Q: The target is a GAF domain-containing protein from a Crocinitomicaceae bacterium.

Target sequence: MKRETINYNDLYAETKGLLDQTVPLYTNLGNFAALLKHKSNWFWVGFYEVVGQQLILNAFQGPPACVKIPYGKGVCGKSWELETSIIVNNVNEFEGHIACNEASKSEIVIPIFDSKKNIAFILDIDHHTFNAFSKRDEIGIKKSISLIESLL

Starting minibinder: MSERELRLARAANALLRYALTRDPADRERAAEALEELLAGGGGGAVQIDIDELDPRRLRRLGRRFGAETSDPERRRRQLDENDRRIESR

Here is the predicted structure of the unmutated complex.
């Protein structure tokens, strides 16, 4: 499973077919998390919503996680602060990493922007091996995230 | 200035310099500074796409460290001065 790479053109097409403007956003986010987890077999795929000065756990797939992450804290908070994606090859080497699950070894986070170019969500993906994520994954996932951003 | 604040200042200044120059050497310095900020200097632990960073967000970050100006030459001088202050600790 780890040897097989995700076909990001397929992910994009399937995401486009799954998203539905007529239902609540969290339903779409949950369905995307489920799709991405199914295609990737990554340990945890989920969204954090920006609420005031905190990230609040939203739709996800995988084991239980942190409910709240403050601005600037952990990988998600840093992605929010820097307003950019971050790939962490080894979470044990990340300054101020928040260990919501000890099985997590590597992580990718991707901010999701609304129509006013403010961050509305952070997509967070964790895996239980080191070096699970690459620039190819970031680029590929961002194509599908652009479809989600069109709903914001 | 604490060690964290120095790393943040160094990263902000390096990113703003790269945004100004688009010089490959400045890109490398910005990448190194981000690695130090986010991973304490352990090489290869963190990847950020520096080329996709929004200049407006970078300028907001830079204002905290006195790097804002509309004049490119004055901006370059400010970035050089900031580097000297950071290195002198």
């Amino acid at each position: 499973m780890k040897r097989e790479t995700i076909n990001y053109n397929d992910l994009y097409a399937e995401t486009k077919g799954l998203l539905d403007q007529t239902v609540p956003l969290y339903t779409n986010l949950g369905n995307f998390a489920a799709l991405l987890k199914h295609k990737s077999n990554w340990f945890w795929v989920g969204f954090y919503e920006v609420v005031g000065q905190q990230l609040i756990l939203n739709a996800f797939q995988g084991p239980p996680a942190c409910v709240k992450i403050p601005y600037g804290k952990g990988v998600c908070g840093k992605s929010w602060e820097l307003e950019t994606s971050i790939i962490v090859n080894n979470v044990n080497e990340f300054e101020g990493h928040i260990a919501c699950n000890e099985a997590s070894k590597s992580e990718i986070v991707i901010p999701i922007f609304d129509s006013k170019k403010n961050i509305a969500f952070i997509l967070d993906i964790d895996h239980h091996t080191f070096n699970a994520f690459s620039k190819r994954d970031e680029i590929g996932i961002k194509k599908s995230i652009s479809l989600i951003e069109s709903l914001l | 200035m604490s060690e964290r604040e120095l790393r943040l200042a160094r990263a902000a200044n390096a990113l703003l310099r790269y945004a100004l120059t688009r010089d490959p050497a400045d890109r490398e310095r910005a990448a190194e500074a981000l690695e130090e900020l986010l991973a304490g200097g352990g090489g290869g632990a963190v990847q950020i796409d520096i080329d996709e960073l929004d200049p407006r967000r970078l300028r907001r970050l830079g204002r905290r460290f006195g790097a804002e100006t509309s004049d490119p030459e004055r901006r370059r001088r400010q970035l050089d001065e900031n580097d000297r202050r950071i290195e002198s600790r």

A: All the structures and binding changes here are a model's predictions, not measurements.

Q: The first mutant changes arginine 64 to lysine in the binder's third helix. The starting design has no reliable placement on the target, so Arg64 has no known partner. Does the swap weaken binding?

A: No, predicted binding looks unaffected. Trading one positive side chain for another leaves the placement uncertain, and the starting design remains the current lead.

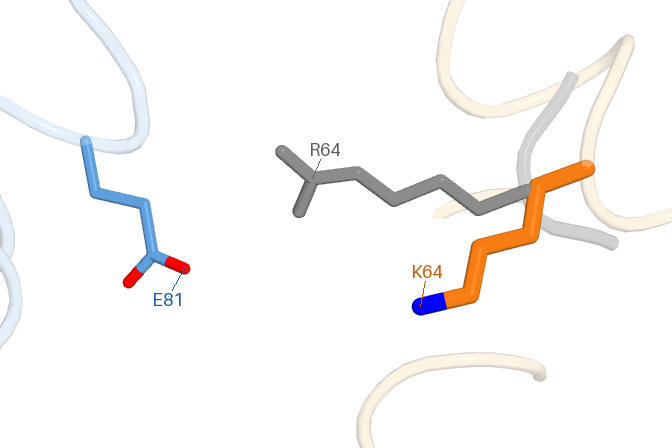
Arginine 64 to lysine near the target's Glu81, with the old side chain gray, the new one orange and target residues blue. Dashes in these pictures mark polar contacts in a single prediction; the text goes by what most predictions agree on, which may be fewer bonds.

Q: Leu38, in the binder's second helix, also has no assignable contacts. Does leucine 38 to arginine help or hurt?

A: It hurts in the prediction, so the swap is dropped. There is still no dependable pose from which to read a cause.

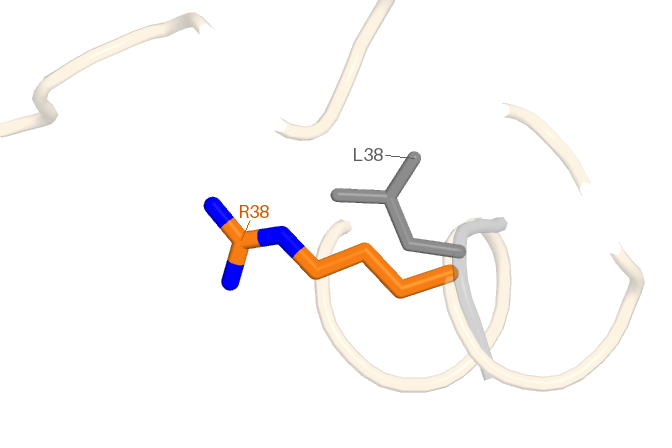
Leucine 38 to arginine, with the old binder overlaid on the new pose and no target residue close enough to draw.

Q: Say whether glycine 44 to serine with aspartate 49 to asparagine hurts or helps. Both are binder loop residues without established partners.

A: The pair helps predicted binding and gives the new lead, which has a defined pose. Ser44 makes a backbone hydrogen bond to the target's Asn89. Asn49 makes one to the target's Thr84 and also hydrogen bonds to Glu138. A neutral amide plausibly suits that glutamate better than an acid does, but neither swap can be credited alone.

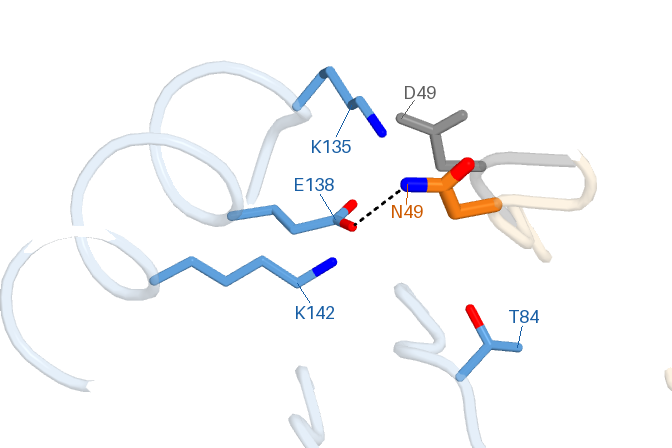
Aspartate 49 to asparagine, with the target's Thr84, Lys135, Glu138 and Lys142.

Q: The binder's Gly42, in a loop, makes no consistent contact. Does glycine 42 to lysine weaken binding?

A: No, it is predicted to strengthen it, and Lys42 is carried forward. It only grazes the target's Glu93. A positive charge near that acidic loop may be useful, though so light a contact explains little.

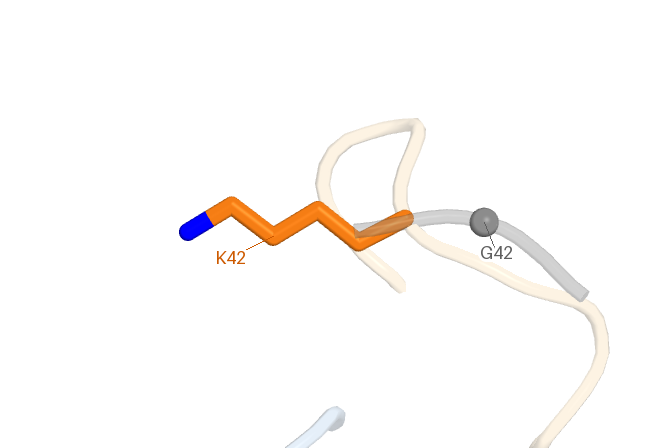
Glycine 42 to lysine, with no target residue close enough to draw.

Q: Gln47, on the binder's strand, pairs backbone to backbone with the target's Ile87. Does glutamine 47 to tryptophan help or hurt?

A: It hurts, by the model's estimate, and the lead stands. Trp47 keeps the pairing and lies against the target's Ile87, Lys135 and Glu138. Despite some other gains, the binder loses its Leu53 contact with Thr84, its Arg57 salt bridge to Glu83 and its Phe65 contact with Leu82. The bulky ring may shift the binder out of its fit.

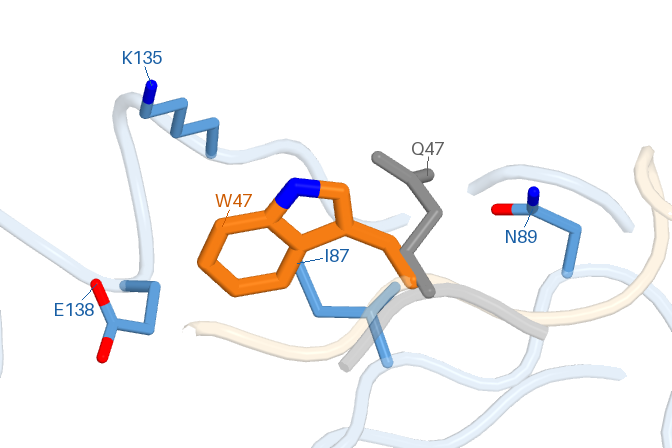
Glutamine 47 to tryptophan, with the target's Ile87, Asn89, Lys135 and Glu138.

Q: Ala39, in the binder's second helix, brushes the target's Glu93 and Glu95. Say whether alanine 39 to lysine hurts or helps.

A: It hurts predicted binding badly and is discarded. Lys39 only skims Glu95. A few contacts appear elsewhere, but backbone hydrogen bonds vanish between the binder's Leu38 and the target's Glu95, and between Asn49 and the target's Thr84 and Ser85. A longer side chain probably disturbs the close approach these bonds need, however attractive its charge looks.

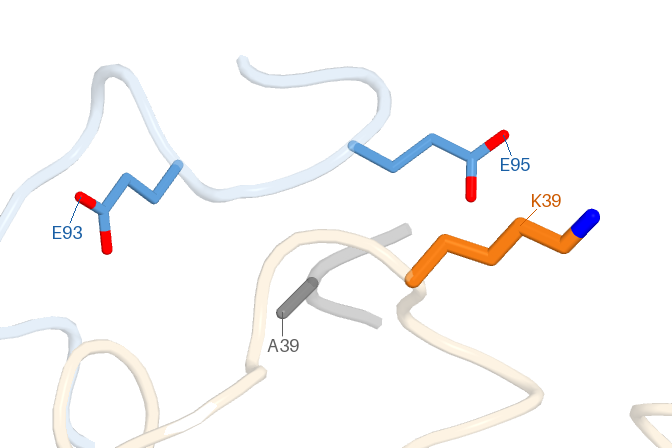
Alanine 39 to lysine, with the target's Glu93 and Glu95.

Q: Arg4, in the binder's first helix, lightly touches the target's Glu95. Does arginine 4 to aspartate weaken binding?

A: Yes, the model expects it to, so Arg4 stays. Asp4 has no lasting contact, and the binder's Phe65 leaves the target's Leu82. Reversing the charge near an acidic patch may turn attraction into repulsion.

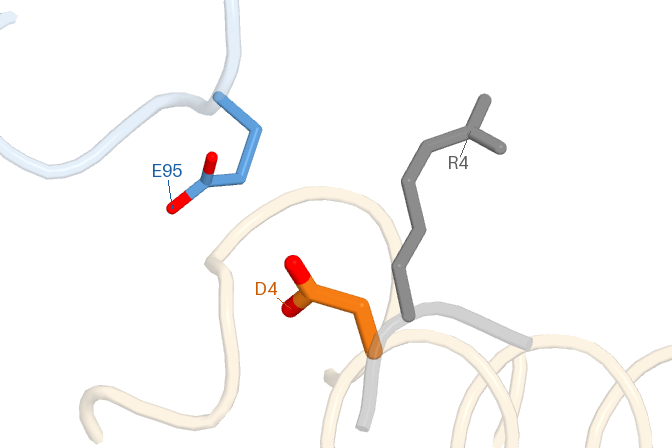
Arginine 4 to aspartate, with the target's Glu95.

Q: The binder's Glu52, in a loop, rests against and salt-bridges the target's Lys142, close to the like-charged Glu138. Arg64 hydrogen bonds to the target's Tyr71 and both touches and salt-bridges Glu81. Does glutamate 52 to aspartate with arginine 64 to methionine help or hurt?

A: Neither, in the prediction, and the lead is unchanged. Asp52 keeps the salt bridge, while Met64 still leans on Glu81 without the polar bonds. Those bonds of Arg64 seem dispensable here, unless the two swaps offset each other.

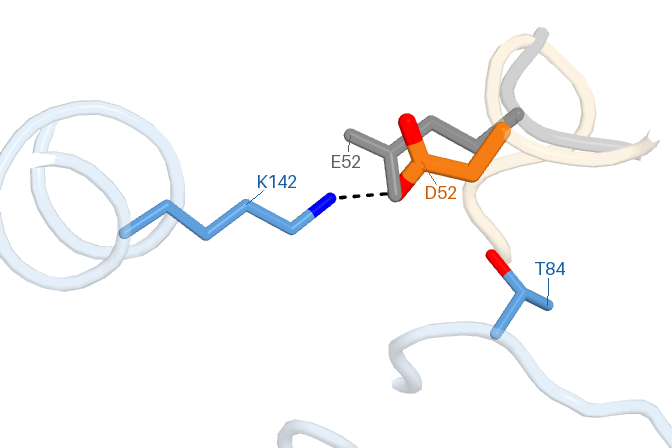
Glutamate 52 to aspartate, with the target's Thr84 and Lys142.

Q: Leu61, in the binder's third helix, sits against the target's Leu82. Say whether leucine 61 to methionine hurts or helps.

A: It hurts computed binding, so the leucine is kept. Met61 still meets Leu82, but the binder's Val46 loses the target's Phe94. Leucine's shape may seat this hydrophobic patch better than a more flexible chain does.

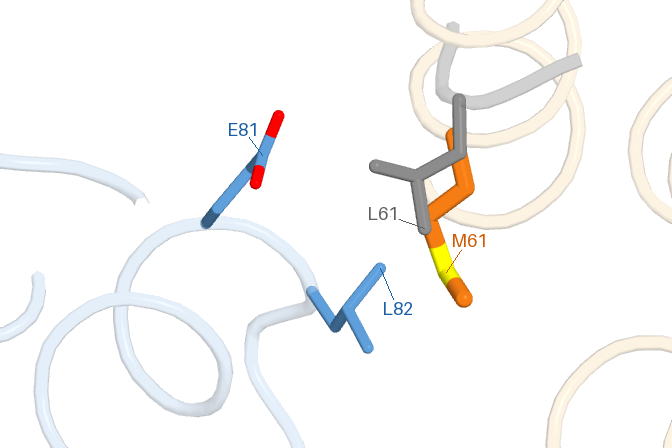
Leucine 61 to methionine, with the target's Glu81 and Leu82.

Q: The binder's Leu38 now nestles against the target's Lys78 and Phe94 and shares a backbone hydrogen bond with Glu95. Ala39 brushes Glu93 and Glu95. Does leucine 38 to tryptophan with alanine 39 to serine weaken binding?

A: Yes, predicted binding falls sharply, and both are dropped. The model can no longer place the binder with confidence. Tryptophan may be too large for this spot, though the serine could share the blame.

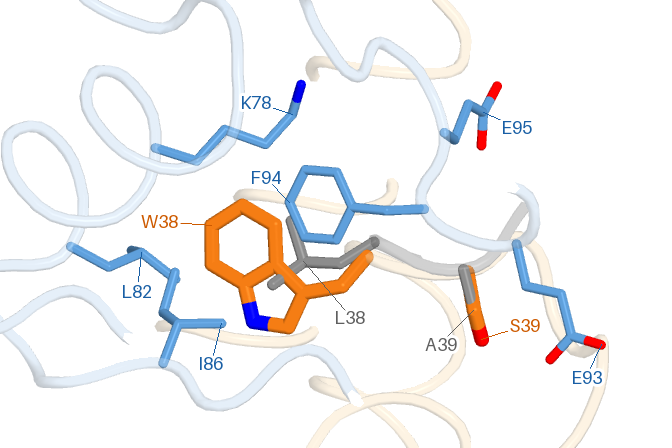
Leucine 38 to tryptophan and alanine 39 to serine, with the target's Lys78, Leu82, Ile86, Glu93, Phe94 and Glu95.

Q: Arg57, in the binder's third helix, touches the target's Glu83 and Phe113 and salt-bridges the glutamate. Leu61 contacts the target's Leu82. Does arginine 57 to aspartate with leucine 61 to isoleucine help or hurt?

A: It hurts greatly in the model, leaving no trustworthy pose, and the lead holds. Aspartate would likely repel Glu83, and isoleucine branches closer to the backbone, which could spoil the fit with Leu82. Their effects cannot be separated.

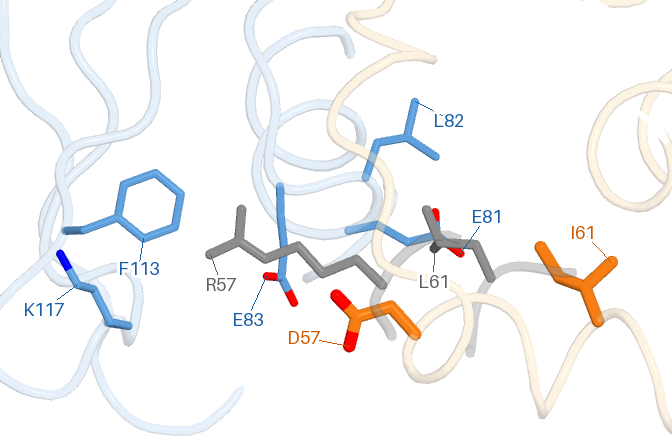
Arginine 57 to aspartate and leucine 61 to isoleucine, overlaid on the earlier pose, with the target's Glu81, Leu82, Glu83, Phe113 and Lys117.

Q: Say whether arginine 57 to lysine with glutamate 73 to alanine hurts or helps. Arg57 has those same partners, and the binder's Glu73, in a loop, has no regular contact.

A: It helps predicted binding, and this mutant becomes the current lead. Lys57 keeps its contact and salt bridge with the target's Glu83 but gives up Phe113, while Ala73 stays clear of the interface. The binder's Glu52 replaces Leu53 against the target's Thr84. Preserving the positive charge and removing an acid may both suit this acidic surface, but the contacts do not show which swap matters.

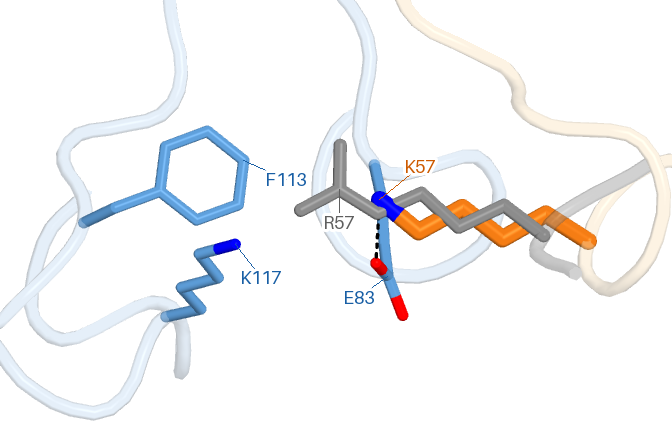
Arginine 57 to lysine, with the target's Glu83, Phe113 and Lys117.

Q: In this lead, the binder's Gln47 still pairs with the backbone of the target's Ile87. Does glutamine 47 to tryptophan weaken binding here?

A: Yes, the predicted loss is large this time, and Gln47 stays. The ring again meets the target's Ile87, Lys135 and Glu138, but the binder's Glu52 loses its hold on Thr84 and Ser85. In both backgrounds, the extra contact seems to come at the expense of the loop after the binder's strand.

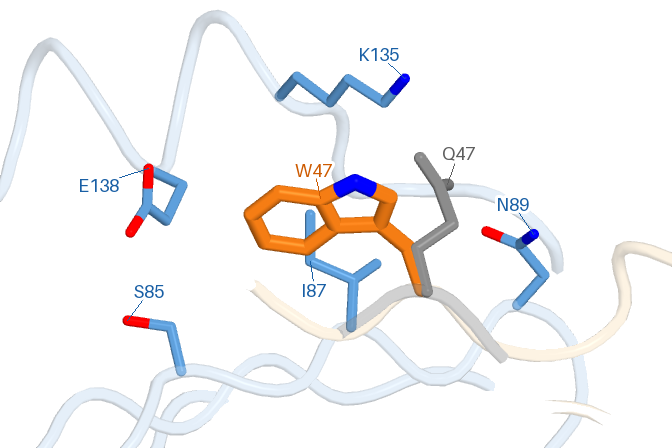
Glutamine 47 to tryptophan, with the target's Ser85, Ile87, Asn89, Lys135 and Glu138.

Q: Ile48, on the binder's strand, presses against the target's Ile86. Does isoleucine 48 to valine help or hurt?

A: It helps, according to the model, and Val48 joins the lead. It makes only light contact with the target's Thr84, Ser85 and Ile86, but the binder's Ala45 now reaches Asn90 and its Asn49 settles against Glu138. One carbon less may let the strand lie closer while keeping the branched shape that strands favor.

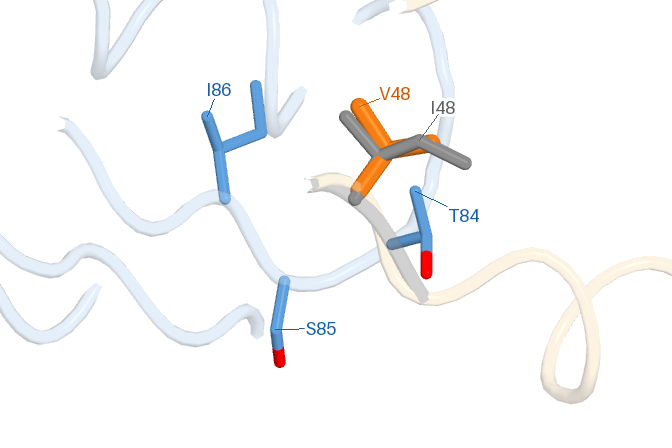
Isoleucine 48 to valine, with the target's Thr84, Ser85 and Ile86.

Q: Leu34, in the binder's second helix, touches the target's Leu82, and Arg64 bonds to the target's Tyr71 and Glu81. Say whether leucine 34 to asparagine with arginine 64 to valine hurts or helps.

A: It hurts predicted binding severely, the pose becomes uncertain, and neither swap is kept. Since methionine was tolerated at 64 in an earlier pair, a polar asparagine facing Leu82 is a reasonable suspect. Valine is short and a poor helix former, however, so it may contribute too.

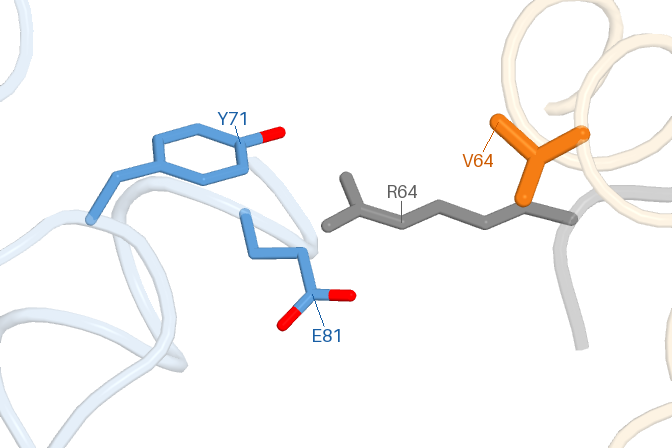
Arginine 64 to valine, overlaid on the earlier pose, with the target's Tyr71 and Glu81.

Q: The binder's Glu52 now touches the target's Thr84, hydrogen bonds to it and to the Ser85 backbone, and salt-bridges Lys142, with Glu138 nearby. Does glutamate 52 to proline weaken binding?

A: Yes, the model predicts a steep drop, so Glu52 remains. Pro52 keeps no stable contact, and the binder's Ala45 loses the target's Asn90, despite small gains elsewhere. Proline cannot replace the acid's polar bonds and may also reshape the loop.

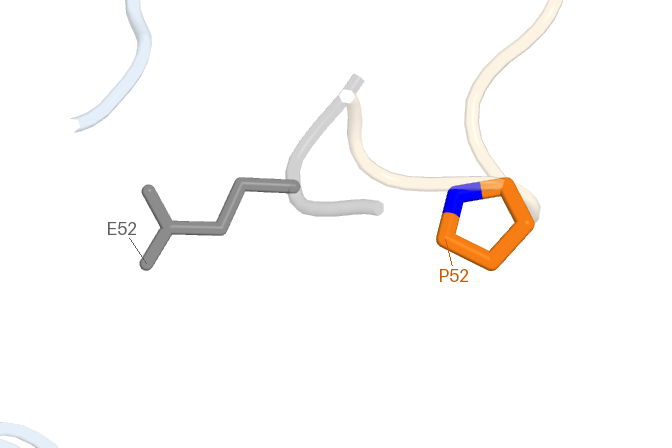
Glutamate 52 to proline, with the old binder overlaid on the new pose and no target residue close enough to draw.

Q: The binder's Asn49 makes backbone hydrogen bonds with the target's Thr84 and Ser85, and both touches and hydrogen bonds to Glu138. Arg64 still engages the target's Tyr71 and Glu81. Does asparagine 49 to alanine with arginine 64 to glutamate help or hurt?

A: It hurts heavily in the prediction, with no settled pose, and both are rejected. Alanine removes the amide, and glutamate would put a negative charge beside Glu81. Either could be responsible.

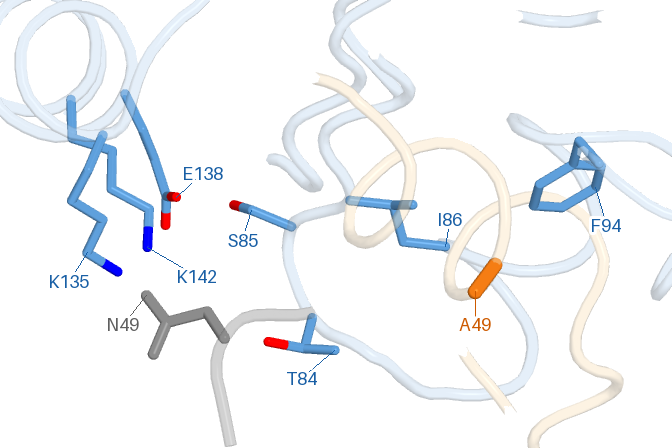
Asparagine 49 to alanine, overlaid on the earlier pose, with the target's Thr84, Ser85, Ile86, Phe94, Lys135, Glu138 and Lys142.

Q: The binder's Ala39 skims the target's Glu93, Phe94 and Glu95, and Ser44 grazes Glu93. Say whether alanine 39 to lysine with serine 44 to arginine hurts or helps.

A: It hurts predicted binding considerably, and the lead stands. Lys39 lies against the target's Glu93 and Arg44 makes a backbone hydrogen bond to Asn89. However, the binder's Lys42 loses Glu93, Ala45 loses Asn90, and Arg4 nears the like-charged Lys78. Lysine 39 was already costly alone, so it may account for much of this.

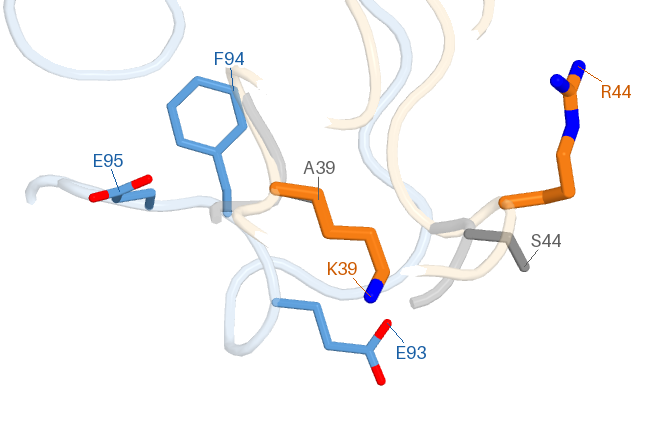
Alanine 39 to lysine and serine 44 to arginine, with the target's Glu93, Phe94 and Glu95.

Q: Which design comes out best overall?

A: The mutant carrying Lys42, Ser44, Val48, Asn49, Lys57 and Ala73. It is predicted to bind far better than the start, with a confidently modelled interface.

Its sequence is: MSERELRLARAANALLRYALTRDPADRERAAEALEELLAGGKGSAVQVNIDELDPRKLRRLGRRFGAETSDPARRRRQLDENDRRIESR

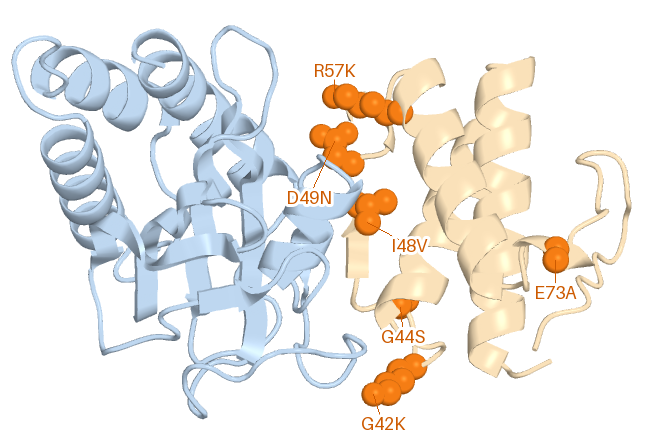
The whole final complex, with the target pale blue, the binder pale orange and side chains that differ from the start as orange spheres.

Q: What does this target want from a binder?

A: The predictions favor a binder strand lying closely along the target's, with backbone bonds from Ala45 to the target's Asn89, Gln47 to Ile87 and Asn49 to Ser85. That stretch does best with a compact valine at 48, a neutral amide at 49 facing the target's Glu138, and an acid at 52 to meet its Lys142.

Next to it, the binder's Leu34, Leu38, Leu61 and Phe65 gather around the target's Leu82, while Leu38 and Val46 meet its Phe94. Hydrophobic side chains suit these positions, with leucine preferred at 38 and 61. Around the edge, the model favors positive binder residues near the target's glutamates: Arg4 by Glu95, Lys42 by Glu93, and Lys57 and Arg60 by Glu83. Arg64 bridges to Glu81, though methionine appears tolerable there.

The predictions argue against tryptophan at binder position 47, lysine at 39 and proline at 52. They also disfavor aspartate at 4 and, less certainly because the swaps came in pairs, acids at 57 or 64, a polar residue at 34 and tryptophan at 38. An added contact is a poor trade when it disturbs the strand and the loops on either side.